The target is bacterial 3-dehydroquinate dehydratase.

Target sequence: MRILVLHGPNLNLLGRREPELYGLVDLATIDAMLQRAGQRLGIAVDCVQSNHEGQLIDAIQSAIGRCDGIVINPGGLSHSSVSLRDALAAGPPALEVHLSNIHAREPFRQRSLTAGACLGGVYGLGAAGYVLALEGLVARLRDAGKA

Starting minibinder sequence: MSYKVEPVDNPEEAAKAVEKYYKEKGIEPIFPYEILLRMIELAKDRPFVLLMNRKKDDPEDKPFLVVFYYEDGKIVPAFLENKEEFNELVRERR

Structure prediction before any mutation:
Amino acid sequence: MRILVLHGPNLNLLGRREPELYGLVDLATIDAMLQRAGQRLGIAVDCVQSNHEGQLIDAIQSAIGRCDGIVINPGGLSHSSVSLRDALAAGPPALEVHLSNIHAREPFRQRSLTAGACLGGVYGLGAAGYVLALEGLVARLRDAGKA
Amino acid sequence: MSYKVEPVDNPEEAAKAVEKYYKEKGIEPIFPYEILLRMIELAKDRPFVLLMNRKKDDPEDKPFLVVFYYEDGKIVPAFLENKEEFNELVRERR
């Protein structure tokens, strides 16, 4: 089993801005947490960050037939990118993650265009949200294999 | 119809309430009990949201939302069927 983890625009700045919203954990620490979780679960985890919508779309497309699932934090693209939504809809099963509770923020952040193309989402658990989304997705995929 | 569950004292009761809600609504959960329990335990006092799209529907604006928040040190799992109810709940808790 192989899971692709995608970090959208500006997530490479974690640990340097708005610690009240995102905490102090940087992206390298999140990726390390995900790799350790992958080892515990007996799966391969690929982590990719991009500030570029097209690169995220290409990564999702390259995951078709190669990865069993996606965990994605689309960053601000959640609220604006129909193209990313369409890529997610064509790609492997996905879960959306945001570190903060986007549903309690500015009105333009409360609408996620990408969430509808996913199985669902986890919001407001900080860095742990990634790991728990990964574990939940893996459990869901293993249960579907038993049917 | 969305509804609130009465505040509970511990994460296990909250997770069981969510499982009961899923069963009553015929919802296929994304997160099994053990993972849901860990989410509740790790959140401590922080509110968090789980969103689940309907399995048969187009990804329309009617996901199932489970909001966990805290009231007087007790856990409240709230089951919401639209974001308007969620936005009202969050405004009242600010």
């Amino acid at each position: 089993m192989r899971i692709l983890v995608l970090h959208g625009p500006n997530l490479n700045l974690l640990g340097r801005r708005e610690p009240e919203l995102y905490g102090l954990v940087d992206l390298a620490t999140i990726d390390a947490m995900l790799q350790r979780a992958g080892q515990r679960l007996g799966i391969a985890v690929d982590c990719v960050q991009s500030n570029h919508e097209g690169q995220l779309i290409d990564a999702i497309q390259s995951a078709i037939g190669r990865c069993d699932g996606i965990v994605i934090n689309p960053g601000g693209l959640s609220h604006s990118s129909v193209s990313l939504r369409d890529a997610l809809a064509a790609g492997p099963p996905a879960l959306e993650v945001h570190l903060s509770n986007i549903h309690a923020r500015e009105p333009f952040r409360q609408r996620s265009l990408t969430a509808g193309a996913c199985l669902g989402g986890v919001y407001g658990l900080g860095a742990a949200g990634y790991v728990l989304a990964l574990e939940g997705l893996v459990a869901r995929l293993r249960d579907a294999g038993k049917a | 119809m969305s509804y609130k569950v009465e505040p509970v004292d511990n994460p296990e009761e909250a997770a069981k309430a969510v499982e009961k809600y899923y069963k009553e609504k015929g919802i296929e959960p994304i997160f099994p009990y053990e993972i849901l329990l860990r989410m509740i335990e790790l959140a401590k006092d922080r509110p968090f949201v789980l969103l689940m799209n309907r399995k048969k529907d187009d990804p329309e604006d009617k996901p199932f939302l489970v909001v966990f928040y805290y009231e007087d040190g007790k856990i409240v799992p709230a089951f919401l069927e639209n974001k308007e109810e969620f936005n009202e709940l969050v405004r009242e808790r600010r």

Every structure and outcome here comes from a computer prediction of how the two chains fit together, and none is measured.

Round 1 swaps the binder's Ile30 to Tyr and Ile35 to Ser, and the modelled interaction gets much weaker. In its loop, Ile30 rests against the target's Leu95 and Leu119, whereas Tyr keeps Leu95 and trades Leu119 for Arg140. In the second helix, Ser35 gives up the packing Ile had against the target's Glu135, and the binder's Phe31 also loses Leu95. Disturbed hydrophobic packing is a likely cause, though either swap could be responsible. The starting design remains the parent sequence.

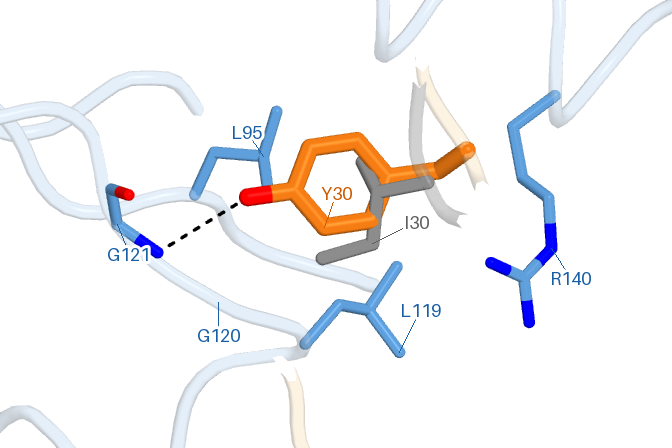
Ile30 to Tyr near the target's Leu95, Leu119 and Arg140, with the old side chain gray, the new one orange and target residues blue. In every panel, a dashed line is a polar contact in that particular model; the text follows the consensus of the predictions, so the two can differ.

Round 2 tries Ile30 to Gly with Val49 to Ile, for a predicted loss. Glycine has no side chain to offer the target's two leucines. On the first strand, Ile49 preserves the backbone hydrogen bond to the target's Tyr123 and adds contact with His103, so the emptied space at position 30 seems the likelier cost.

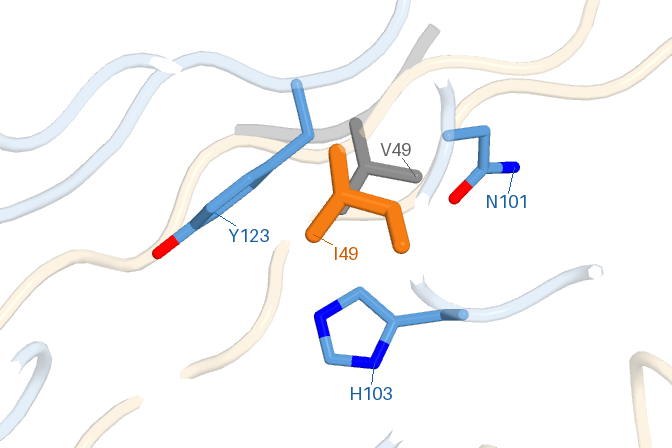
Val49 to Ile beside the target's Asn101, His103 and Tyr123.

Round 3 changes Met39 to Asp and Leu42 to Arg, giving a far poorer predicted binder. Both sit in the second helix, where Met39 lies against the target's Val122, Leu125 and Leu132 and Leu42 grazes Ala128 and Leu132. The variant cannot be placed reliably, so its contacts are unknown. Burying charges against such a nonpolar surface would plausibly be costly.

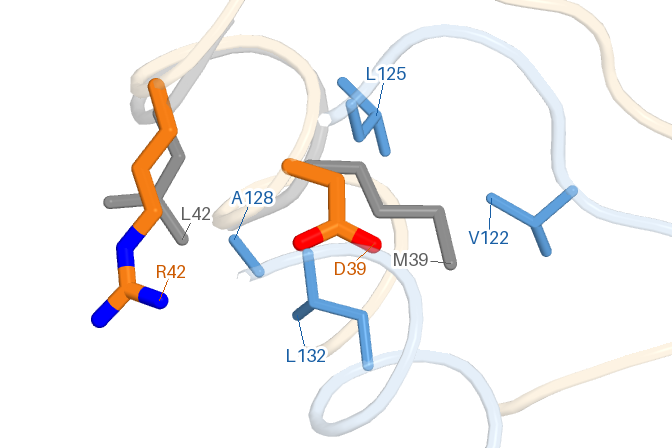
Met39 to Asp and Leu42 to Arg, laid onto the parent's pose near the target's Val122, Leu125, Ala128 and Leu132.

Round 4 pairs Phe31 to Tyr with Arg46 to Leu, and the predicted loss is large. In the parent sequence, Phe31 nestles among the target's Leu95, Val122 and Gly136, while Arg46 only brushes Leu125 and Gly126 from a loop. Again the variant's placement is uncertain. The pocket around Phe31 may have no room or partner for a hydroxyl, but that swap is not tested alone.

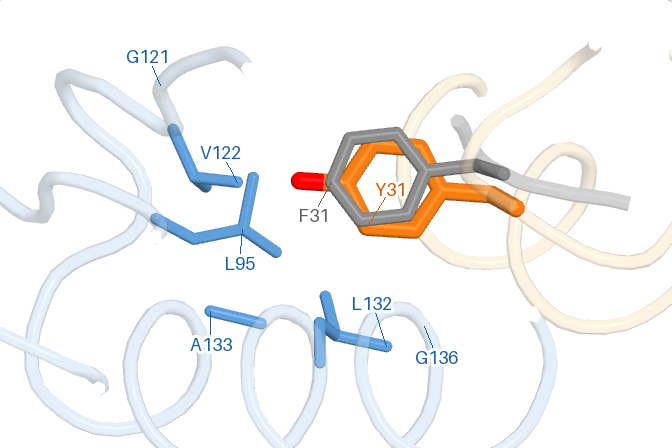
Phe31 to Tyr among the target's Leu95, Val122, Leu132 and Gly136.

In round 5, Met39 to Phe and Phe86 to Asn weaken the modelled interaction. Phe39 meets the same target residues as Met, but the binder's Ile30 loses Leu95 and its Phe31 loses Val122, perhaps because the rigid ring displaces them. In the third helix, Asn86 also abandons the contact Phe made with the target's His103.

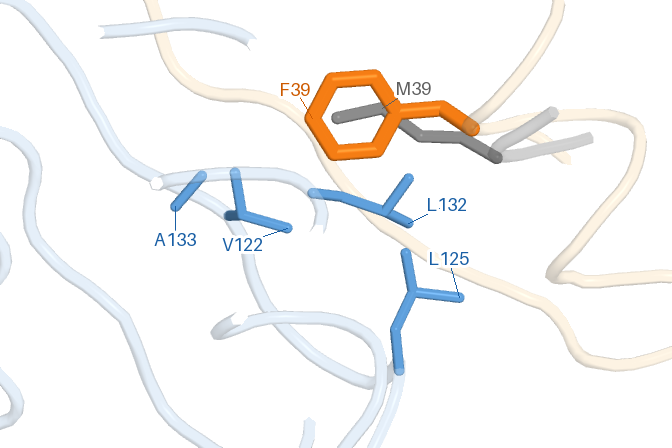
Met39 to Phe against the target's Val122, Leu125 and Leu132.

Round 6 swaps Ile30 to Leu and Ile35 to Lys, and the result is a poorer predicted binder. Leu30 holds the target's Leu95 but not Leu119. Lys35 forms a salt bridge with the target's Glu135, and the binder's Lys56 reaches Ala117. An exposed charge pair competes with water and often adds little, which may be why these additions do not compensate.

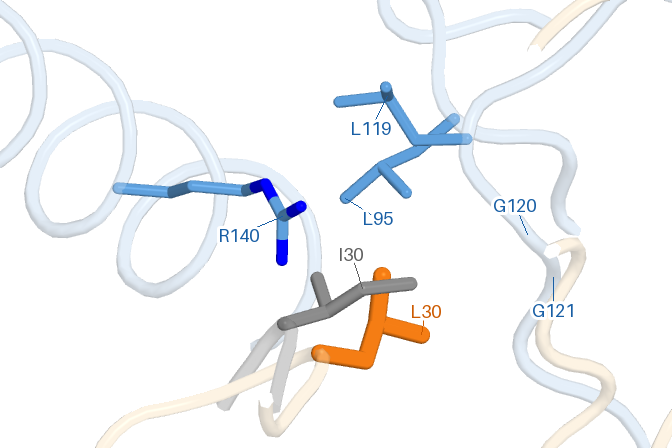
Ile30 to Leu near the target's Leu95, Leu119 and Arg140.

Round 7 brings Ile30 to Val and Val90 to Ala, with essentially no predicted change. Val30 also keeps only the target's Leu95, so losing Leu119 need not be costly in itself. Valine branches close to the backbone like isoleucine, a shape that may suit this spot. Position 90, in the third helix, has no consistent target contact with either side chain. The parent sequence stays as it is.

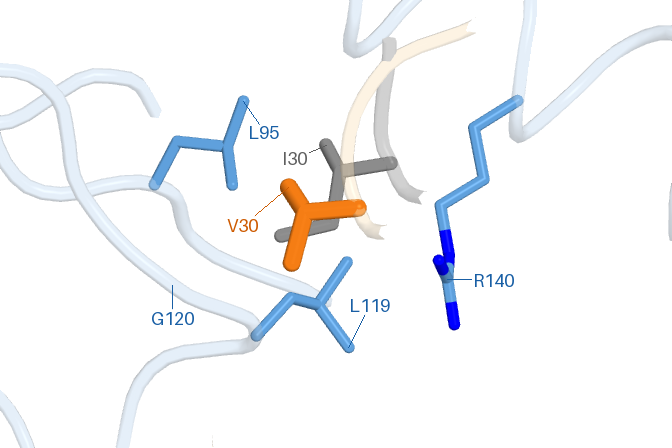
Ile30 to Val near the target's Leu95 and Leu119.

Round 8 tests Ile35 to Tyr and Lys83 to Gln, and the modelled interaction gets weaker. Tyr35 spreads from the target's Glu135 onto Gly136 and Ala139, and other binder residues gain contacts too. In the third helix, Gln83 retains lysine's hold on the target's Gln110 but drops its hydrogen bond to His103. That loss, or the bulk of Tyr35, may outweigh the added contacts.

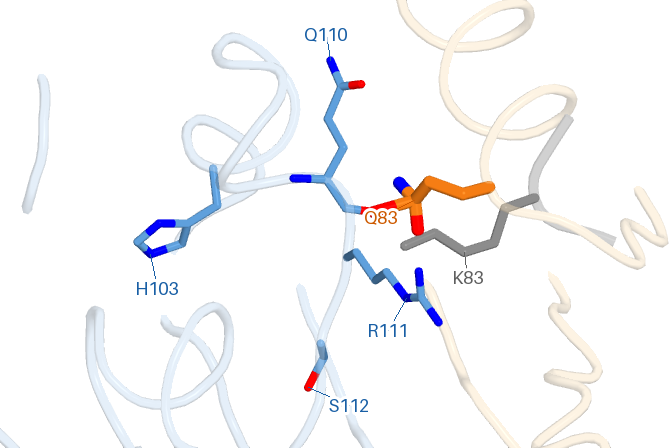
Lys83 to Gln beside the target's His103 and Gln110.

In round 9, Leu42 to Lys and Arg46 to Met leave predicted binding about level, and neither is kept. Both new side chains settle against the target's Leu125, where the originals touch the target only lightly. Since a positive charge is tolerated at 42 and dispensable at 46 here, suspicion for rounds 3 and 4 leans toward Asp39 and Tyr31.

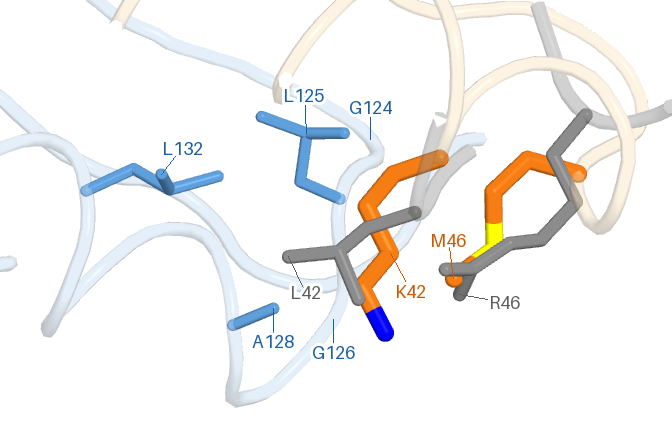
Arg46 to Met and Leu42 to Lys around the target's Leu125, Gly126 and Ala128.

Round 10 combines Ile35 to Val with Phe48 to Tyr, and the predicted effect is neutral. Val35 moves from the target's Glu135 to Leu132. On the first strand, Tyr48 exchanges the target's Gly124 and Leu125 for Asn101, which it packs against and hydrogen bonds through its backbone. These look like even trades, and the parent sequence is retained.

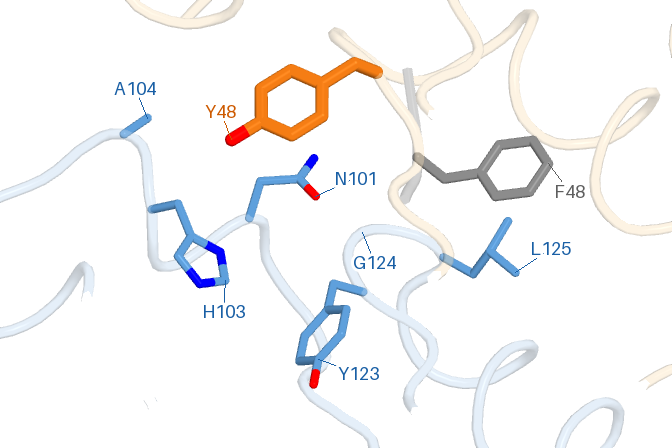
Phe48 to Tyr near the target's Asn101, Gly124 and Leu125.

Round 11 swaps Arg46 to Gln and Asn53 to Ala, and the modelled interaction holds steady. Gln46 leans on the target's Gly124. From its loop, Asn53 hydrogen bonds to the backbone of the target's Ala115, Cys118 and Leu119, while Ala merely skims Leu119. The contacts do not explain why this costs so little. Neither swap is carried forward.

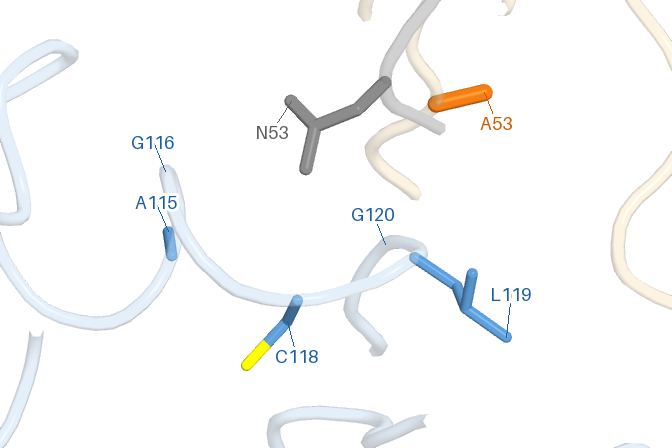
Asn53 to Ala beside the target's Ala115, Cys118 and Leu119.

Round 12 introduces Glu28 to Lys and Lys83 to Tyr, for a predicted gain. Tyr83 replaces hydrogen bonds to the target's His103 and Gln110 with ring packing on His103. In its loop, Lys28 turns a salt bridge with the target's Arg140 into a close approach of like charges, normally unfavorable. Elsewhere, the binder's Leu42 reaches Leu125 and its Arg54 bonds to the backbone of Gly116. Tyr83 is the easier swap to rationalize, but their effects cannot be separated. Both enter the parent sequence.

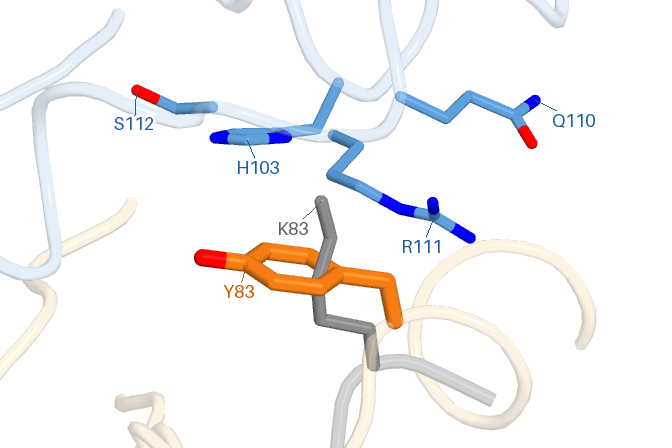
Lys83 to Tyr near the target's His103, Gln110 and Arg111.

Round 13 changes Arg38 to Asn and Asn53 to Asp, making a poorer predicted binder than the new parent sequence. From the second helix, Arg38 lies along the target's Leu132 and forms a salt bridge with Glu135, and the short, neutral Asn does neither. Position 53 has only faint contact in this parent and in the variant, which points toward position 38. However, the binder's Asp61 also loses a salt bridge with the target's Arg85, and Lys28 leaves Arg140.

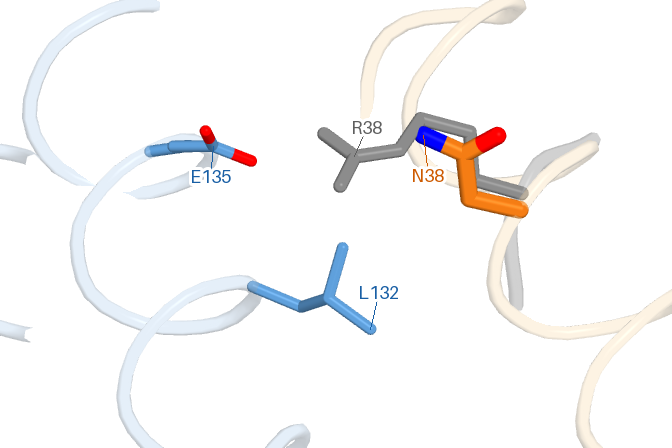
Arg38 to Asn facing the target's Leu132 and Glu135.

Round 14 tries Leu42 to Phe and Leu50 to Phe, and a predicted loss follows. Phe42 extends from the target's Leu125 to Ala128 and Leu132. In this parent, the strand residue Leu50 contacts the target's His103 and Tyr123 and pairs with the Tyr123 backbone, all of which Phe preserves. The contacts offer no clear explanation, though the larger rings may fit less comfortably.

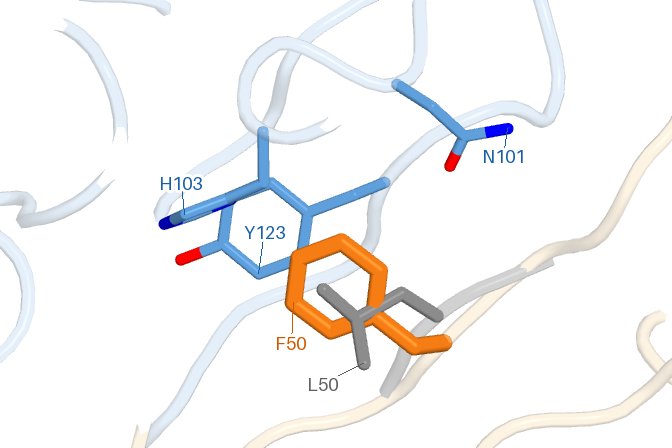
Leu50 to Phe beside the target's His103 and Tyr123.

In round 15, Leu50 to Asp and Arg54 to Gln make the modelled interaction weaker. Asp50 keeps the backbone pairing but replaces packing on the target's His103 with a hydrogen bond. In the following loop, Gln54 loses arginine's bonds to the backbone of the target's Gly116 and Cys118, and the binder's Leu42 slips off Leu125. Either those losses or a charge on the paired strand could account for the result.

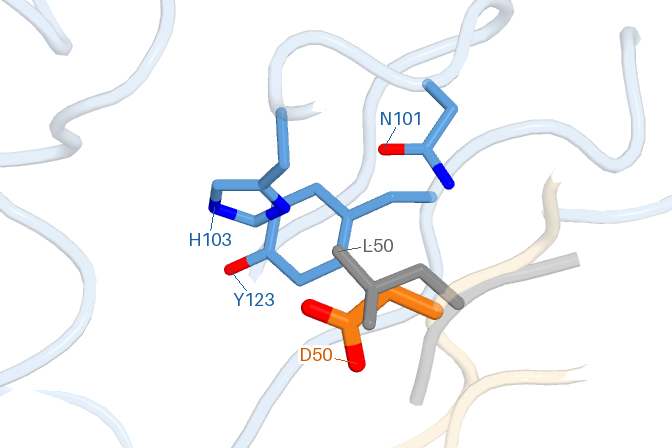
Leu50 to Asp near the target's Asn101, His103 and Tyr123.

Round 16 swaps Phe86 to Tyr and Val90 to Leu, and the modelled interaction gets much stronger. Tyr86 keeps a ring against the target's His103 and adds a hydrogen bond to it. Val90 touches the target's Ala104 in this parent, whereas the longer Leu reaches His103 and Gln110. The binder also shifts, so that Val49 takes over from Leu50 in pairing with the target's Tyr123 and Phe48 returns to Gly124 and Leu125. A snugger third helix and the reseated strand may both contribute, and both swaps are kept.

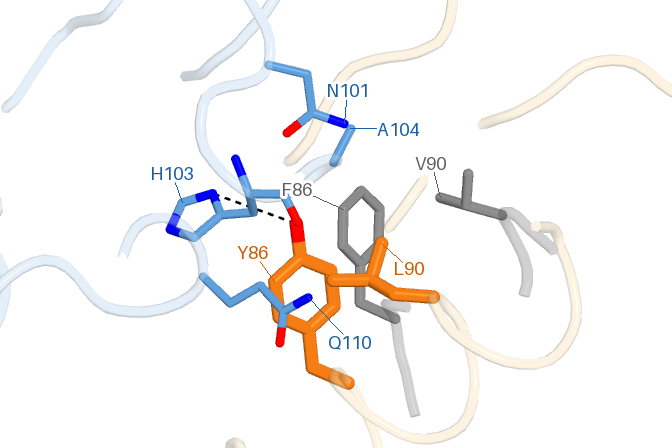
Phe86 to Tyr and Val90 to Leu around the target's His103, Ala104 and Gln110.

The best design overall carries Glu28 to Lys, Lys83 to Tyr, Phe86 to Tyr and Val90 to Leu, and is a far better predicted binder than the start, with a confidently modelled interface. In this complex, Lys28 remains near the target's Arg140 but finds a salt bridge with Asp143, and Tyr83 rests on Arg111.

Final sequence: MSYKVEPVDNPEEAAKAVEKYYKEKGIKPIFPYEILLRMIELAKDRPFVLLMNRKKDDPEDKPFLVVFYYEDGKIVPAFLENYEEYNELLRERR

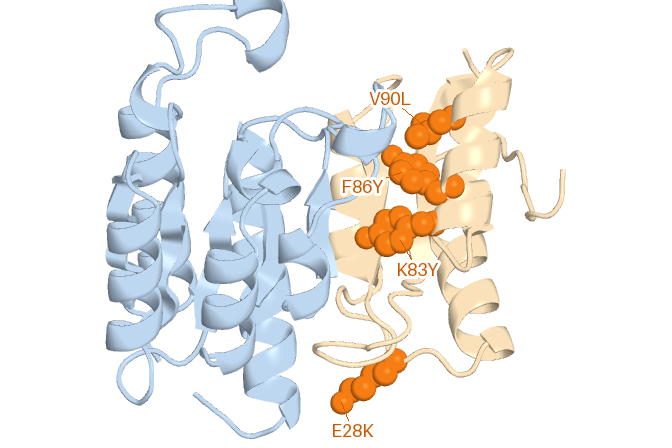
The final complex, with the target pale blue, the binder pale orange and side chains that differ from the start as orange spheres.

For this target, the predictions favor a binder strand whose Val49 and Leu51 pair with the backbone of the target's Tyr123 and Gly121, with leucine retained at 50. Beside it, they favor Ile or Val at 30, Phe at 31 and Met at 39 to cover the target's Leu95, Val122, Leu125 and Leu132. Ile or Val suits 35, and Arg38 supplies both reach and a charge to meet the target's Glu135. On the third helix, they favor Tyr83, Tyr86 and Leu90 around the target's His103, Gln110 and Arg111. Binder positions 42, 46, 48 and 53 tolerate some variation.

Because the swaps come in pairs, the cautions are tentative. The predictions argue against polar groups at 31 and 39, acid at 50, removing the side chain at 30 or the ring at 86, and bulkier rings at 30, 35, 39, 42 or 50. An extra contact or salt bridge does not by itself promise a predicted gain.